# Shaping a minibinder against cytochrome b-c1 complex subunit 6

Target, cytochrome b-c1 complex subunit 6: MADEEPVDQKRHLEEACKPKCVKQLRSYEECVKRIQGDESGHKHCTGQYFDYWSCIDKCVAPIIFSKLK

Starting binder, 83 residues: SPQEEKNVKDFLDIMQGFPEAFMNGPSEESTKSLVKRVKDFAKKSGYSIKTVANLFKLFADDRPPDFQEFVSEVLSIALAEDQ

Folding the sequences together gives this model.
């Protein structure tokens, strides 16, 4: 592995946290599939997207804060 | 530690406010509210405003560019007002 910058370390932690957020990821993915083929362009999955990242952040943040001191 | 746990909860609460304000259409009012919450977090946590700004930037990474611009605008104001 190359030397890691803080962004790369955070992304590594996000990958480790994904198993804790499977329900939210599945909800987002199901939303994306549901709007496939929608030609209107009005349907979106923004809420599910941010719900997923909120769950990931909840898992990652304690770890990042522990490294600050 | 209990203080670290509080800092994490406060940070996450503020972090969730950015998508909410962004999706509802950012306003002067919502931007000022987020700026205040970021500055108050720095005071309560004891982290410098620069450390706090870097934390919010770090967690906004990998998000859509227009969302990142909104986050950067809020943080720029918070940094400037700390002068």

The site is mostly helical. The target offers a hydrophobic patch around A61, I64, F65 and L68, an aromatic group at Y49, F50 and W53, and charged side chains including K10, R11, E14 and D57. All structures and outcomes here are computed predictions, not measurements.

Each variant is compared with the working design, the best so far, which is initially the starting binder. Mutations always refer to the binder.

## The centre of the site and its flanks

Is binding impaired by Y47W, F59L and R63M together? Yes, it is predicted to be severely impaired, and the variant is dropped.

Binder F59 lies against target K10, D57, V60, A61 and I64, whereas the smaller leucine loses the hydrophobic members of that group. Binder W47 holds target F65 but lets go of L68, and R63M trades a salt bridge to target D57 for wider aromatic packing. Lost burial and charge pairing could both matter, but their effects cannot be separated.

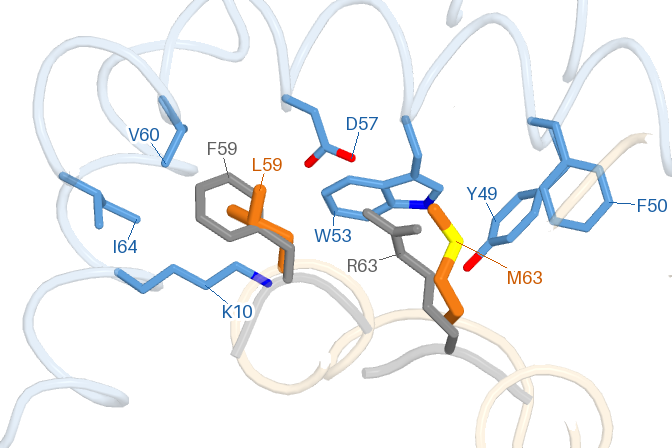
F59L and R63M near target K10, W53, D57 and I64, with old side chains in gray, new ones in orange and target residues in blue. These views use one predicted model apiece and draw its polar contacts as dashes; the text goes by what most predictions agree on, which may be fewer bonds.

Would F22M count as an affinity-maturing change? No, predicted affinity stays flat, so F22 remains.

The binder's phenylalanine only grazes target F50, and methionine finds no lasting contact. There seems to be little to lose here.

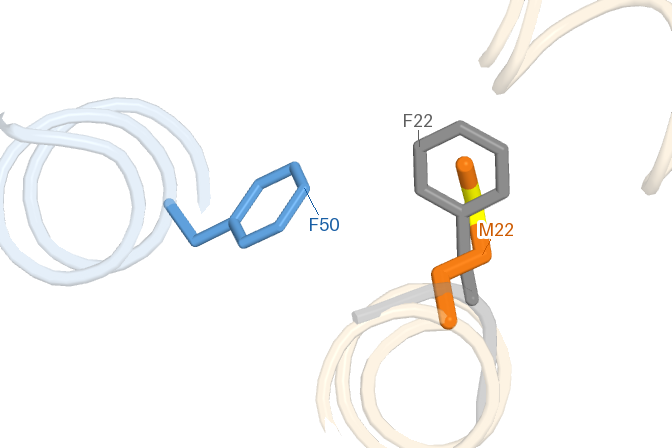
F22M beside target F50.

Is binding lower or higher after D62G? Neither; it is modelled as essentially the same, and D62 stays.

Binder D62 pairs with target R11 but also sits near the negative E14. Glycine removes both attraction and repulsion, which may cancel out. Nearby, a backbone hydrogen bond to target K10 passes from binder F59 to D61.

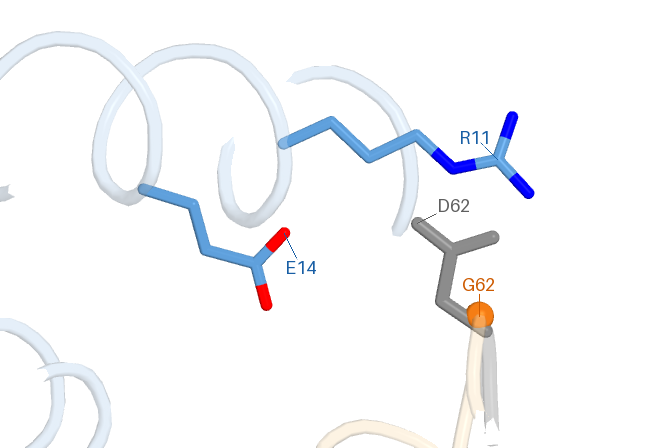
D62G with target R11 and E14.

Would L55V, F59R and D61Y help or hurt the interaction? They are predicted to hurt, and none is kept.

Binder V55 still meets the hydrophobic patch. Binder R59 forms salt bridges with target E14 and D57 but leaves A61 and I64, while D61Y gives up target V7 and the salt bridge to R11. Binder L58 also loses much of its hold on the target's first helix. The new charge pairs apparently fail to repay these losses.

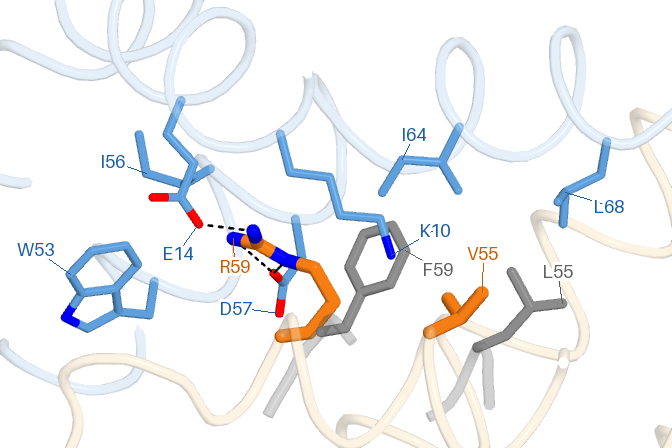
F59R and L55V among target E14, D57, I64 and L68.

What is the call on E4R, D61H and P64D: keep, cut or indifferent? Keep; predicted binding improves, and this becomes the working design.

Binder R4 retains target F65 and also reaches S66. Binder H61 stays against target V7, exchanging the R11 salt bridge for a backbone hydrogen bond to K10, a bond that binder F59 loses. P64D turns packing against target Y49 into a backbone hydrogen bond. The loop may sit better, though no single mutation can take the credit.

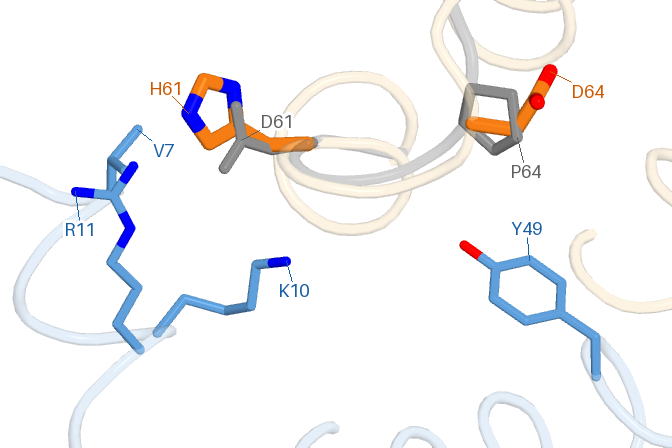
D61H and P64D with target V7, K10, R11 and Y49.

## Around target F65 and K10

Do R4L, V8M and Y47H impair binding? Yes, the prediction is weaker binding, so the working design stands.

Binder L4 loses target S66, while binder M8 meets the same residues as valine did. Binder H47 keeps target L68, but both it and binder N7 lose target F65. Thinner cover of that ring is a possible cause.

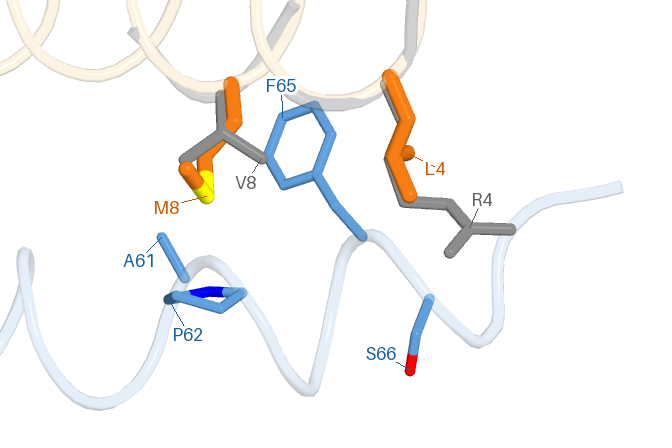
V8M and R4L against target A61, P62, F65 and S66.

Would R4I mature affinity? No, computed affinity is about level, and R4 is retained.

Isoleucine only brushes target F65 and S66, where arginine rests against both. Close packing from this position therefore looks dispensable.

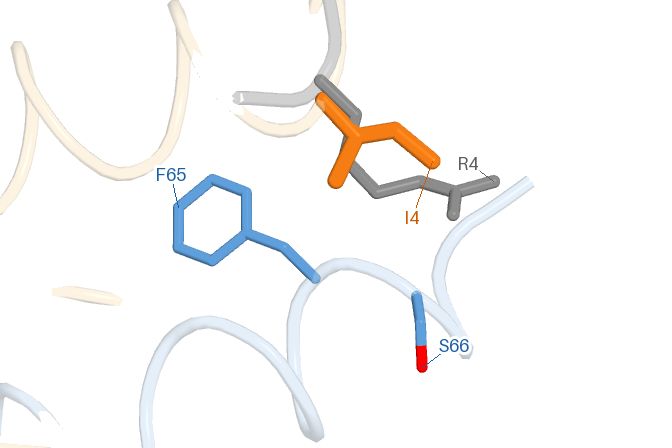
R4I beside target F65 and S66.

Does H61E leave binding lower or higher? Neither, by the prediction, so H61 stays.

Glutamate keeps both the contact with target V7 and the hydrogen bond to K10. Because that bond involves the backbone, it plausibly tolerates quite different side chains.

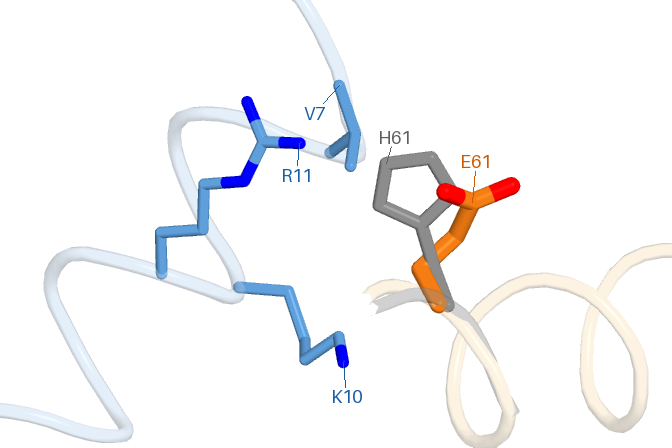
H61E with target V7, K10 and R11.

Would V8W, F59V and H61W help or hurt? They hurt the modelled interaction and are discarded.

Both tryptophans preserve their positions' contacts, and binder W61 adds target R11. Binder V59 gains a backbone hydrogen bond to target K10 but loses all packing on D57, V60, A61 and I64. The missing ring is a likely contributor, although the bulky tryptophans may carry their own cost.

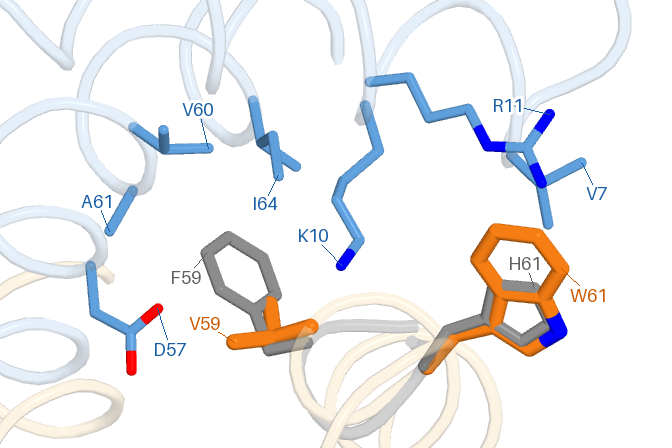
F59V and H61W among target K10, R11, D57, V60 and I64.

## The face bearing target F50 and S54

Is F67V one to keep, cut or treat with indifference? Indifference; predicted binding is flat, and F67 remains.

Valine still reaches target F50, although binder F22 slips off it. A smaller hydrophobic side chain appears sufficient here.

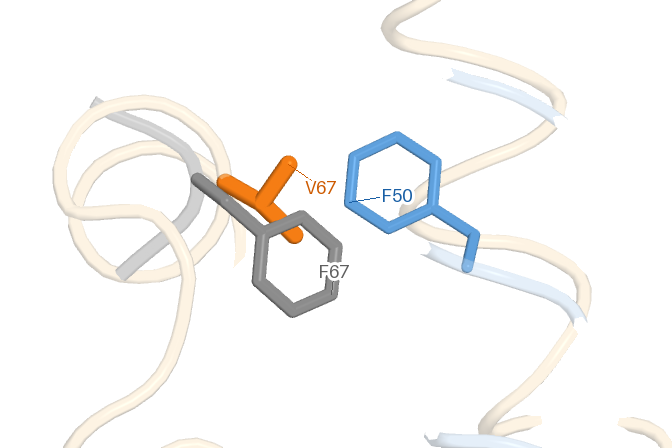
F67V next to target F50.

Is binding impaired by F22I? No, it is expected to be preserved, and the working design is unchanged.

Binder F22 now rests on target F50. Isoleucine makes no stable contact, and binder F67 loses that ring too, suggesting that these flanking contacts add little.

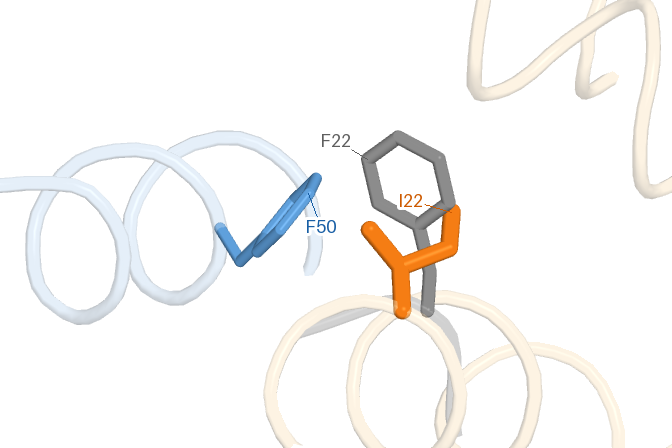
F22I near target F50.

Would Q16E be considered affinity-maturing? No, modelled affinity hardly moves, so Q16 stays.

Glutamate keeps the hydrogen bond to target S54 and adds a salt bridge to K58. Surface charge pairs often gain little because both partners must shed water, which may be the case here.

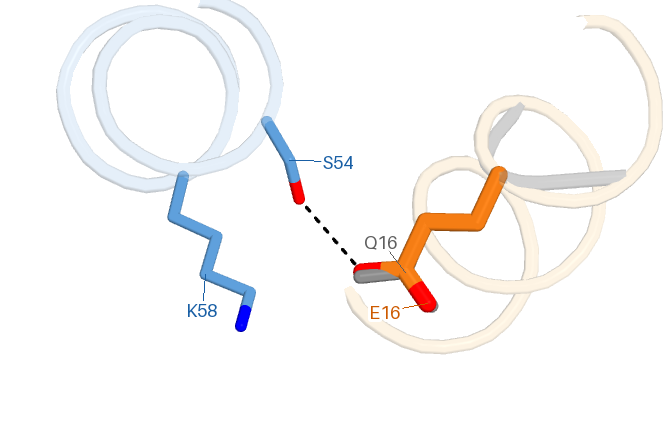
Q16E with target S54 and K58.

## Packing on the target's F65 and F50 rings

Is binding lower or higher with L55N? Neither; the prediction is much the same, and L55 is retained.

Leucine lies on target F65 and L68, whereas the polar asparagine merely skims I64 and L68. The contacts do not explain why this loss is tolerated.

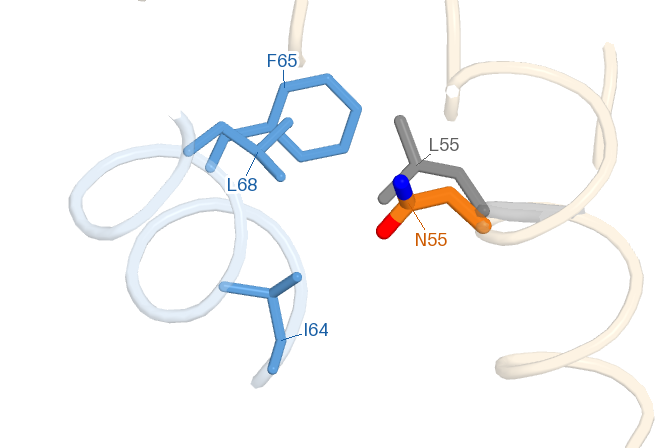
L55N beside target I64, F65 and L68.

Would F11V help or hurt? It is predicted to hurt, so F11 stays.

Valine still meets target F65, but binder F59 loses target D57, which binder M15 now touches. The large ring at binder position 11 may both cover the target better and support neighbouring side chains.

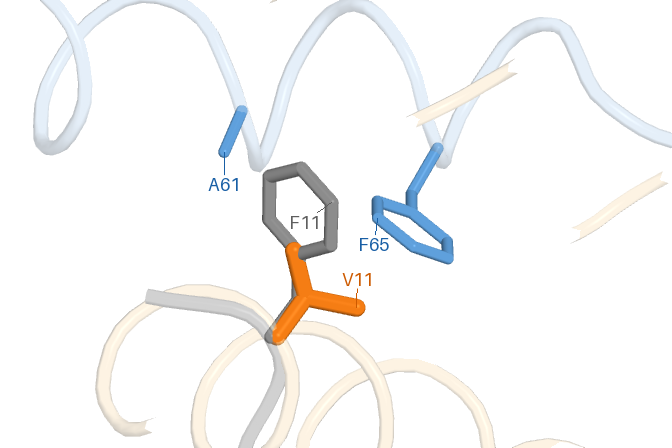
F11V with target A61 and F65.

And the call on P19A: keep, cut or indifferent? Keep; computed binding improves, and A19 joins the working design.

Both residues sit against target F50, and binder Q16 loses its hydrogen bond to target S54, so contacts do not account for the gain. Proline tends to distort helices while alanine favors them, so the binder's first helix may simply be better formed.

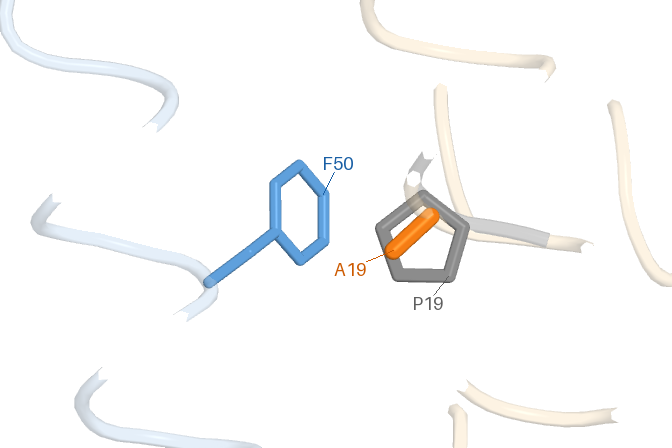
P19A against target F50.

Does F41Q impair binding? No, predicted binding is preserved, but with no gain F41 stays.

The binder's phenylalanine contacts target F65 from the second helix, while glutamine has no persistent partner on the target. The other binder residues around that ring may suffice.

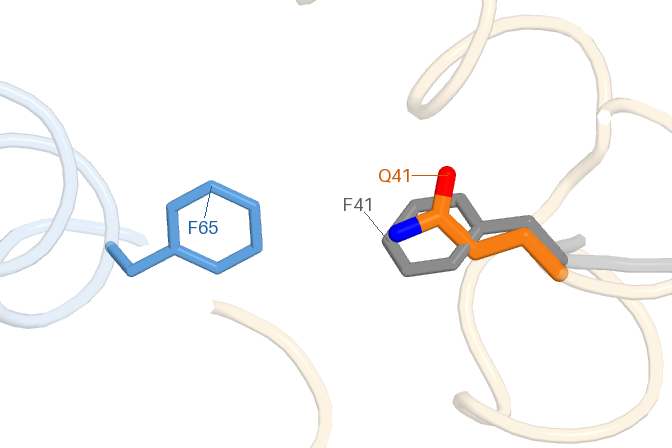
F41Q near target F65.

## The whole interface

The best design carries E4R, P19A, D61H and P64D. It is predicted to bind far better than the starting binder, with a confidently modelled interface.

Final binder: SPQREKNVKDFLDIMQGFAEAFMNGPSEESTKSLVKRVKDFAKKSGYSIKTVANLFKLFAHDRDPDFQEFVSEVLSIALAEDQ

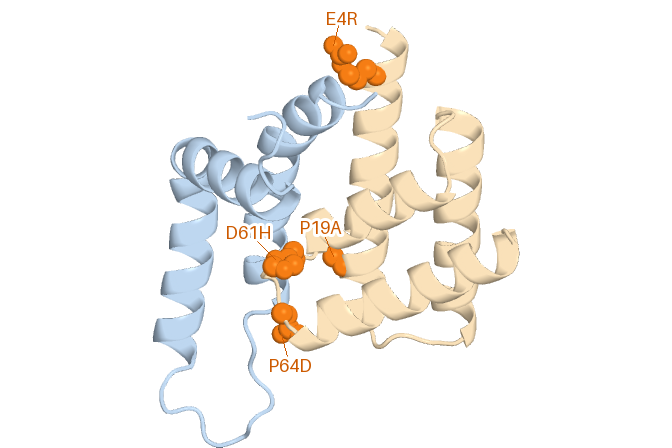
The final complex, with the target in pale blue, the binder in pale orange and the mutated side chains as orange spheres.

What does this target want from a binder? The predictions favor large aromatic side chains on its hydrophobic patch: binder F11 against target F65, and binder F59 against target V60, A61 and I64. The case for F11 rests on an isolated mutation. Every variant replacing binder F59, V8 or Y47 also fares worse, but always with other mutations present.

They also favor alanine over proline at binder position 19, facing target F50, and the combination of binder R4, H61 and D64, whose loop residues make backbone hydrogen bonds to target K10 and Y49. Binder positions 4, 16, 22, 41, 55, 61, 62 and 67 each tolerate the single mutations tried. For predicted binding, avoid shrinking the central rings or trading their packing for charge, and do not count on an extra salt bridge to help.